The target is a PPOX class F420-dependent enzyme from Gammaproteobacteria, or possibly one domain of it.

Target sequence: MAVLSEEILYQLLDIMPVARLGLLDGVGLPEAMPIVFARVSDGLFSPIDGKPKSSAKLARIKLIENQPKGTLLLDHYHDNWEQLWWVKMDIEATVISMEHNLWDQAVSGLRAKYPQYHSVSLFKDNPTMIGVRWTRVRWWASNELKGIKRWIETRVV

Starting nanobody (VHH), numbered sequentially along the chain: DVQLVESGGGLVQPGGSLRLSCAASGDISFFLRMGWYRQAPGKQRELVATIWAGASKIYADSVKGRFTISRDNAKNTVYLQMNSLRPEDTAVYYCNALEYKFGGLFKNYWGQGTLVTVSS

The predicted pose of the binder on its target:
Amino acid sequence: MAVLSEEILYQLLDIMPVARLGLLDGVGLPEAMPIVFARVSDGLFSPIDGKPKSSAKLARIKLIENQPKGTLLLDHYHDNWEQLWWVKMDIEATVISMEHNLWDQAVSGLRAKYPQYHSVSLFKDNPTMIGVRWTRVRWWASNELKGIKRWIETRVV
Amino acid sequence: DVQLVESGGGLVQPGGSLRLSCAASGDISFFLRMGWYRQAPGKQRELVATIWAGASKIYADSVKGRFTISRDNAKNTVYLQMNSLRPEDTAVYYCNALEYKFGGLFKNYWGQGTLVTVSS
Repeated sequence: MAVLSEEILYQLLDIMPVARLGLLDGVGLPEAMPIVFARVSDGLFSPIDGKPKSSAKLARIKLIENQPKGTLLLDHYHDNWEQLWWVKMDIEATVISMEHNLWDQAVSGLRAKYPQYHSVSLFKDNPTMIGVRWTRVRWWASNELKGIKRWIETRVV
Repeated sequence: DVQLVESGGGLVQPGGSLRLSCAASGDISFFLRMGWYRQAPGKQRELVATIWAGASKIYADSVKGRFTISRDNAKNTVYLQMNSLRPEDTAVYYCNALEYKFGGLFKNYWGQGTLVTVSS
């Protein structure tokens, strides 16, 4: 089995617009949610608060405080199934504030990756993000590593 | 279109230093990544250093510890500080920027290059 290199993983994390974060709730049921995120070094940062009706902010913090270990999924669907792939990561989530030493770098990354944040506020109240670190990466691609590399290459025009 | 203009190249003796600058015509806070590549005559263009919007830096093994990439968002400029220069660093150095475009696509921008010659 070929290993997904750190270089390829970082390229995916830098250009993939949305990932799916999976966490457990207080009774052990899975919760899955889409996240936007930016990579800083070997970590990912996702804003909790930047959308209307941020009452979900407290619910998300509670999920992380209950069980910080979870899963992050990146995937690509195409009608030509030879182009299919997914990357699944075992992760640990933390709630971070503006005092985190990588905060400014994360904000800069988010604004570059999602230009909408130049006009839409990242945060509506006390600025808070999810910090994500991973320990294990599993992957599959219909056309093996070349399928993932091709997807990355087709993102640059 | 964004334009990238390199400056700071020149002739320097081995062990010397140079600082390259890359001025962008637009706001570099919109770039996911900026960086420096180099191409010696008869060789393929190779990565030298990149700096990401989140401030992560990547260096080619051949320049680690000698070169430093940095950026100044207020001046829309990226720098490459080159210390302890060697004859094998002789090349045309190109600035590069990666920008997110509509539809989930990205675009590379390249400067015209600046020549660095390291010779005794």

Every structure and outcome described here comes from computational prediction rather than from an experiment.

## Design 1: A53P

A53P, in the binder's CDR2, is predicted to be deleterious. Neither the starting design nor the variant is placed reliably on the target, so contacts cannot explain the result. Proline restricts the backbone and removes an amide hydrogen, which this loop may tolerate poorly. The starting design remains the incumbent, the best design so far and the parent of the next.

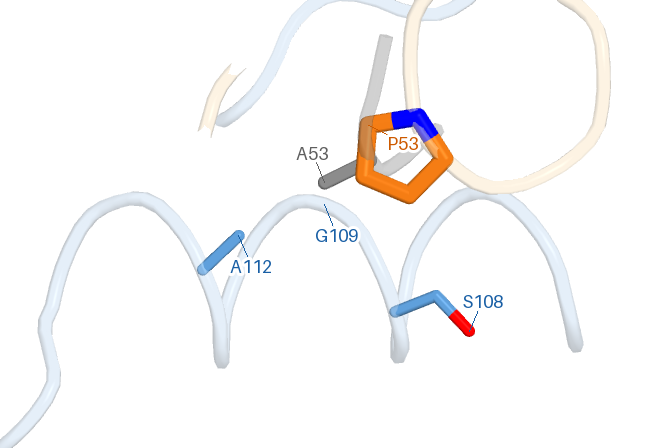
A53P near target S108, G109 and A112, with the old side chain in gray, the new one in orange and target residues in blue. Each close-up shows one of several predicted models, with close polar atoms joined by dashes; the text follows the consensus of the predictions, so the two can differ.

## Design 2: G104E

With G104E in CDR3, computed binding goes down. The mutation replaces the most flexible residue with a larger, negatively charged one. Either property could matter, but the binder's placement is uncertain both before and after. G104 is retained.

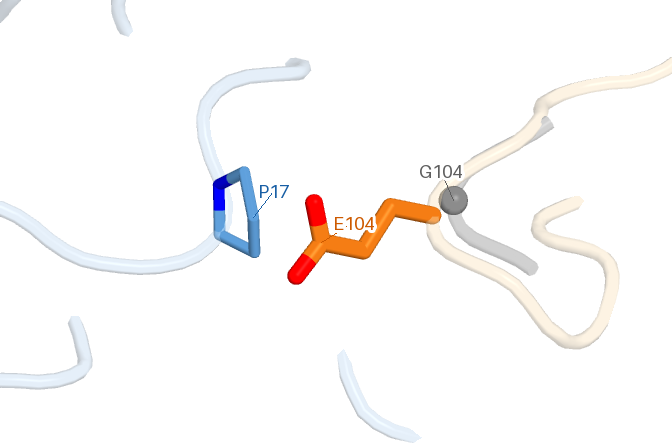
G104E beside target P17.

## Design 3: F106K

The modelled interaction gets weaker with F106K, also in CDR3. A flat, hydrophobic ring gives way to a flexible cation, which is harder to bury. There is still no dependable model of the complex against which to check that explanation, and the mutation is discarded.

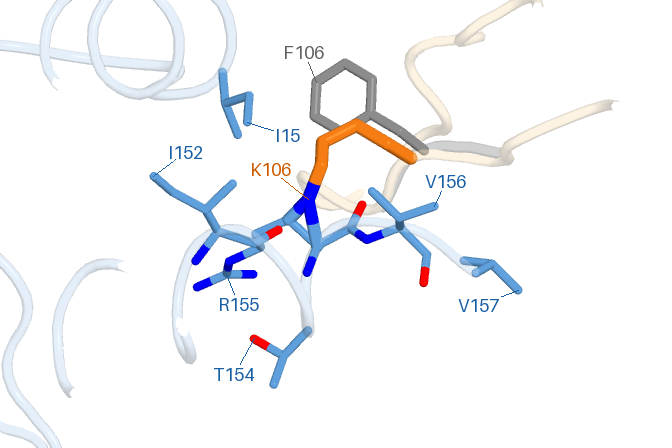
F106K with target I15, I152 and T154 to V157.

## Design 4: A55S

A55S is predicted to be neutral. It adds only a hydroxyl group to a small CDR2 side chain, and the binding mode stays unresolved. The incumbent keeps its alanine.

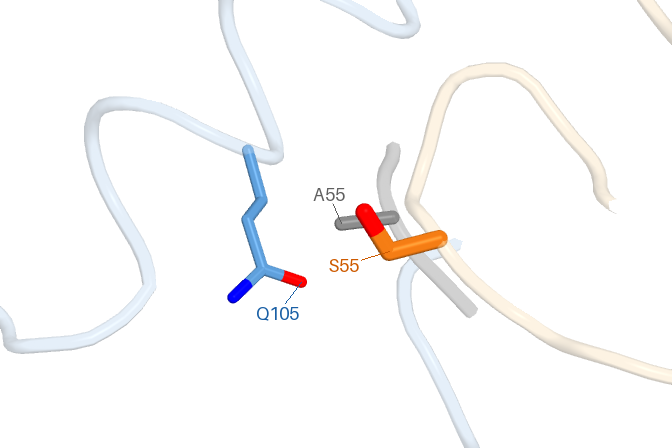
A55S near target Q105.

## Design 5: F31L

F31L lowers computed binding. This CDR1 position stays hydrophobic but loses its aromatic ring and some volume. The ring might help shape the loop, although no trustworthy contacts are available to explain the decline. F31 stays.

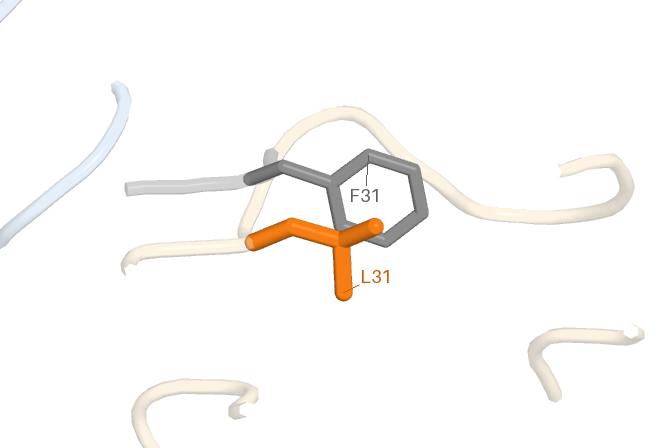
F31L, with no target residue close enough to be drawn.

## Design 6: Y100K

With Y100K in CDR3, the modelled interaction gets much stronger. The binder now has a well-defined position on the target, in which K100 rests against P115, a proline in a helical segment. The methylene groups of lysine can lie along a proline ring while leaving the charged tip exposed to water.

This contact alone hardly accounts for so large a change. The slimmer, more flexible side chain may allow the neighbouring loops to settle in a way that tyrosine does not, but that is an inference, since the tyrosine version has no reliable pose for comparison. Y100K is carried forward in the new incumbent.

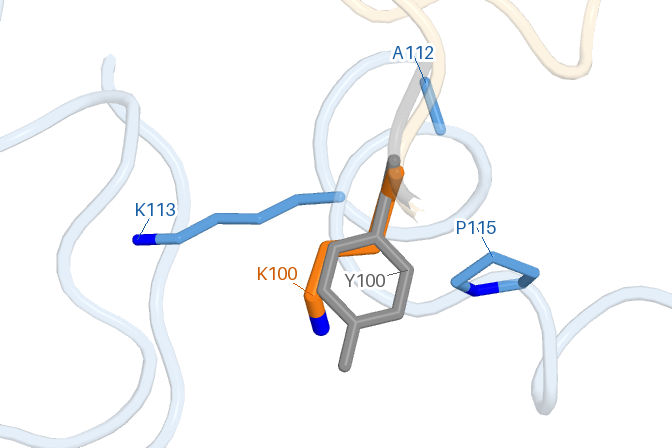
Y100K with target A112, K113 and P115.

## Design 7: F30R

F30R, in CDR1, is predicted to be strongly deleterious. In the incumbent, the binder's F30 lies against target P115 and H118, both cyclic side chains that suit an aromatic partner. With arginine there, the binder can no longer be positioned with confidence. A long, charged side chain probably cannot replace the compact nonpolar face of phenylalanine, and the mutation is dropped.

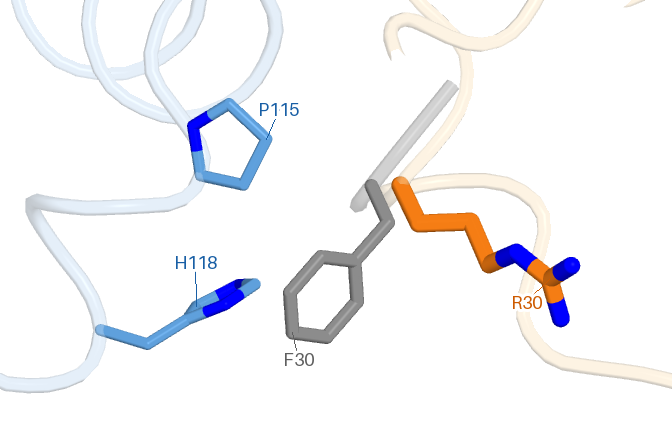
F30R with target P115 and H118.

## Design 8: W52Y

Computed binding goes up with W52Y in CDR2. The binder's tryptophan sits against D14 on a target helix, whereas the tyrosine only grazes D14 and the strand residue R39. The gain therefore comes with lighter contact at this position, and the contacts do not directly explain it. One possibility is that a smaller ring with a polar hydroxyl is easier to accommodate beside charged residues. The incumbent becomes W52Y/Y100K.

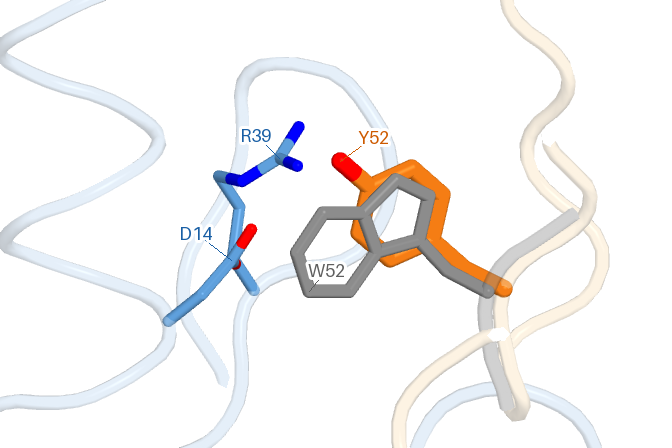
W52Y with target D14 and R39.

## Design 9: F30S/A53S

The pair F30S/A53S makes the modelled interaction much weaker. Before the change, the binder's F30 covers target P115 and H118, and its A53 lightly brushes the helix bearing S108, G109 and A112. Afterwards the binding mode is undefined. Loss of the ring is a plausible cause, given design 7, but a new hydroxyl close to the helix could also contribute. The effects cannot be separated, and neither mutation is kept.

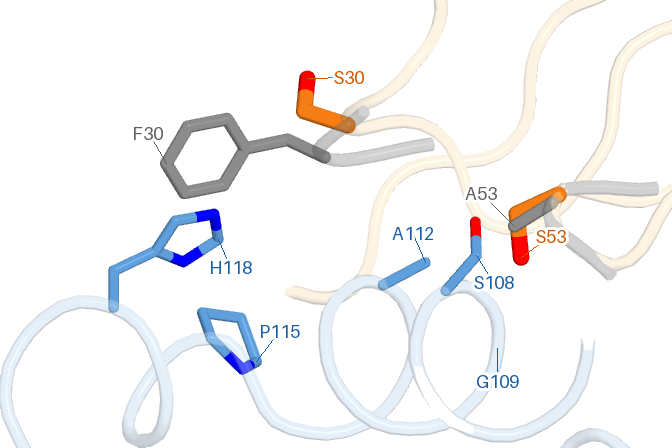
F30S/A53S with target S108, G109, A112, P115 and H118.

## Design 10: F30R

F30R, this time in the incumbent that carries Y52, reduces computed binding. The complex remains defined, but R30 makes only glancing contact with target A112 in place of the ring's packing against P115 and H118. The neighbouring binder residue S29 also loses its hydrogen bond to H118.

Elsewhere, the binder's Y52 gains packing and a hydrogen bond with target D14. This may help explain why the penalty is smaller than in design 7, but it does not make up for the losses in CDR1. F30 is retained.

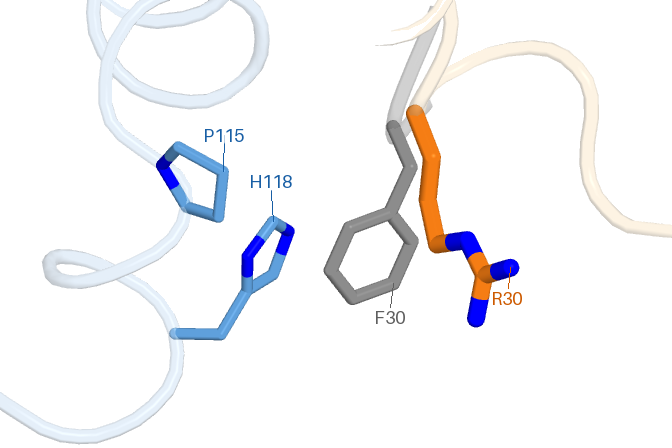
F30R in the Y52 background, with target P115 and H118.

## Design 11: G54K

Computed binding falls sharply with G54K in CDR2. The binder's glycine just reaches target V40 on a strand and Q105 and G109 on a helix, while the lysine variant has no reliable placement. The space between these elements is probably too small for a long side chain, and a positive charge near target R39 may add to the cost. The incumbent is unchanged.

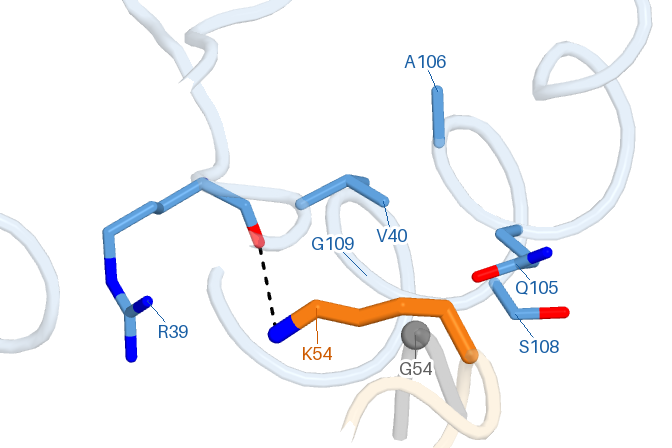
G54K with target R39, V40, Q105, A106, S108 and G109.

## Design 12: S56D/G104I

S56D/G104I is predicted to be highly deleterious. In the incumbent, S56 of CDR2 forms a hydrogen bond to the backbone of the target loop residue S41, and G104 of CDR3 makes slight contact with target R155. The double mutant cannot be placed with any certainty. A bulky, branched isoleucine could crowd the target or distort a turn that depends on glycine, but this design alone cannot show which mutation is responsible. Both are set aside.

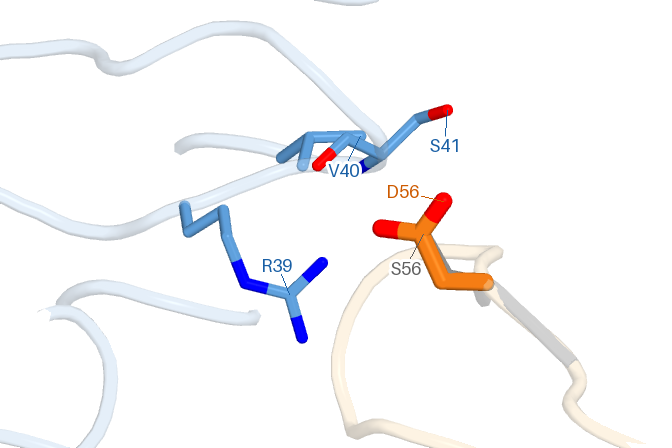
S56D, from the variant laid onto the incumbent's pose, with target R39, V40 and S41.

## Design 13: I58Y/L105S

The modelled interaction weakens with I58Y/L105S. Position 58 in CDR2 has no consistent contact with the target as either residue. In CDR3, L105 nestles against R155 and V157 at the target's C-terminal end, which serine only skims. The binder's N108 also loses its packing against V156, although its F102 gains contact with target Q116.

The pattern suggests that leucine helps hold CDR3 against the valine and the aliphatic stem of the arginine. An indirect effect of I58Y cannot be excluded, and the pair is not carried forward.

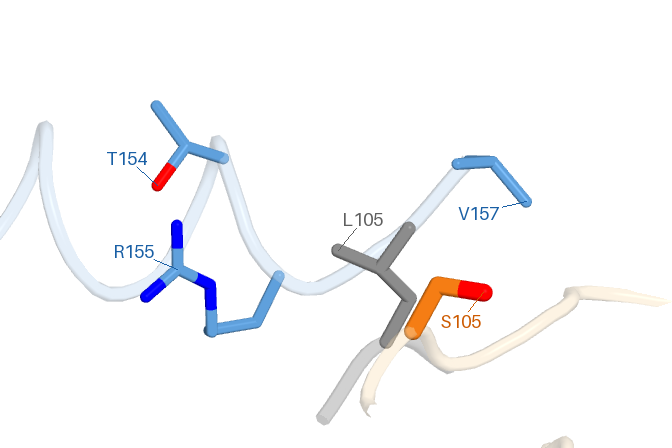
L105S with target T154, R155 and V157.

## Design 14: F30T

F30T is predicted to be deleterious. Threonine makes only marginal contact with target A112 and H118, and the packing against P115 is gone. As in design 10, the hydrogen bond from binder S29 to H118 disappears too. Since a small, uncharged replacement also fares worse, arginine's charge is unlikely to be the whole problem at this position. The ring appears both to supply contact surface and to hold its neighbour in place, so F30 stays.

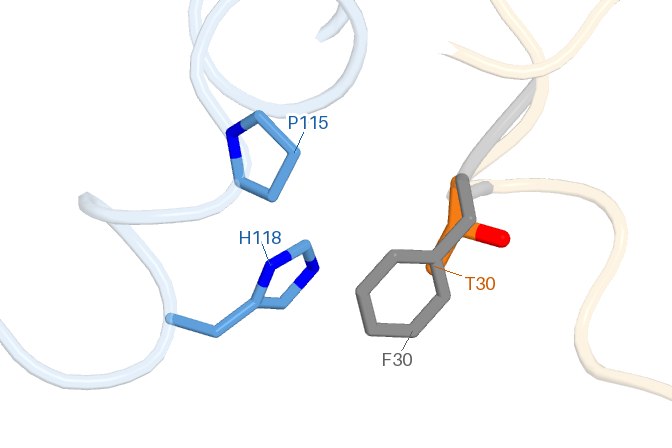
F30T with target P115 and H118.

## Design 15: L32K

With L32K in CDR1, computed binding goes down steeply. The binder's leucine lies against target K113, presumably along the nonpolar part of that side chain, and the variant loses its well-defined pose. A lysine here would bring like charges together and remove a branched hydrophobic surface, either of which could explain the result. The mutation is discarded.

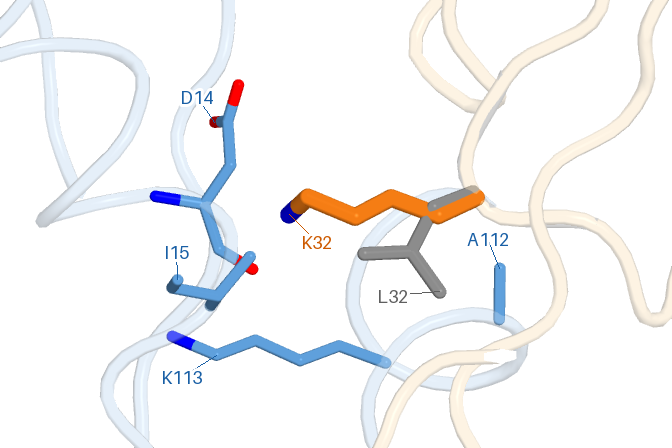
L32K, laid onto the incumbent's pose, with target D14, I15, A112 and K113.

## Design 16: G54S/S56D

G54S/S56D is predicted to be beneficial. The binder's S54 now fits against target V40 and Q105, which glycine only approaches. D56 preserves the hydrogen bond to the backbone of target S41, adds one to its side chain, lies against V40 and S41, and forms a salt bridge with R39.

Serine seems small enough to fill a space that cannot take lysine, while the aspartate complements the target's positive charge and nearby hydrogen-bond donors. Neither mutation is tested alone, so the credit belongs to the pair. The result also shows that D56 can be accommodated, which makes G104I the likelier cause of the decline in design 12, though position 54 differs as well. Both mutations enter the incumbent.

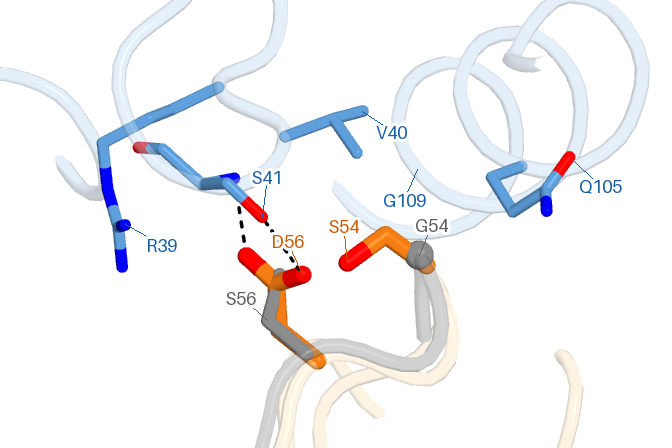
G54S/S56D with target R39, V40, S41, Q105 and G109.

## Design 17: L32K/F106N

L32K/F106N greatly weakens the modelled interaction. In the incumbent, L32 contacts target A112 and K113. The side chain of F106 sits against target I15 and V156, while its backbone forms hydrogen bonds with the backbone of R155 and V157. The variant has no dependable binding mode.

Asparagine would be a poor match for that hydrophobic patch, as would the lysine of design 3. However, L32K causes a large predicted loss by itself in design 15, so the share of F106N is unknown. Neither mutation is kept.

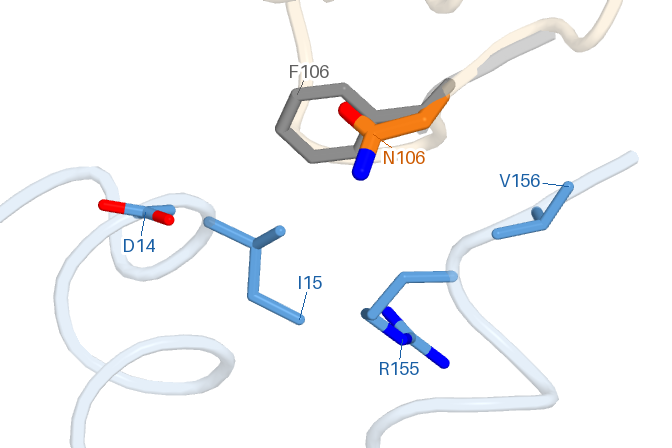
F106N, from the variant laid onto the incumbent's pose, with target D14, I15, R155 and V156.

## The best design and the target's preferences

The best design overall is design 16, which carries W52Y/G54S/S56D/Y100K. Its computed binding is far stronger than that of the starting nanobody, and its interface is predicted with confidence.

Final sequence: DVQLVESGGGLVQPGGSLRLSCAASGDISFFLRMGWYRQAPGKQRELVATIYASADKIYADSVKGRFTISRDNAKNTVYLQMNSLRPEDTAVYYCNALEKKFGGLFKNYWGQGTLVTVSS

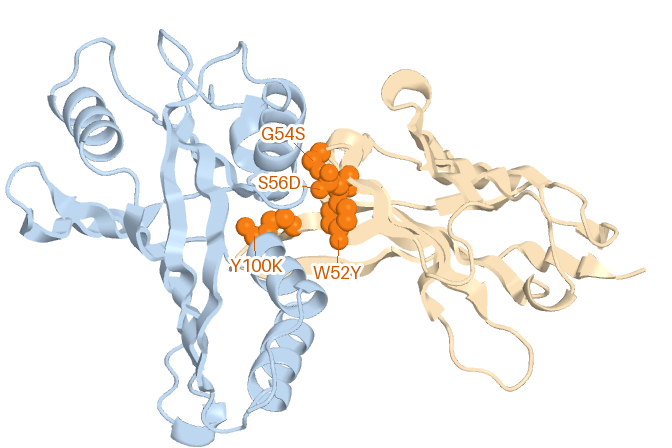
The final complex, with the target in pale blue, the binder in pale orange and the side chains that differ from the start as orange spheres.

Along the target's helical surface from A112 to H118, the predictions favor an aromatic ring at binder position 30 against P115 and H118, with S29 hydrogen-bonded to H118. They also favor hydrophobic leucine at position 32 against A112 and K113, and lysine rather than tyrosine at position 100 beside P115.

Around target R39 to S41 and Q105, they favor a small residue at binder position 54 together with an aspartate at 56 that pairs with R39. Tyrosine is preferred to tryptophan at position 52, although it is not a main contact in the final model.

At the target's C-terminal end, the models favor hydrophobic side chains in CDR3, with L105 against R155 and V157, and F106 against I15 and V156. Backbone hydrogen bonds from F106 and packing by binder K107 and N108 complete this patch. The evidence for the individual side chains is less direct here, as it comes from paired mutations or unresolved poses.

The predictions argue most clearly against arginine or a small polar residue at binder position 30 and against lysine at 32 or 54. With less structural support, they also disfavor proline at 53, leucine at 31, larger residues in place of G104, and polar or charged replacements for L105 and F106.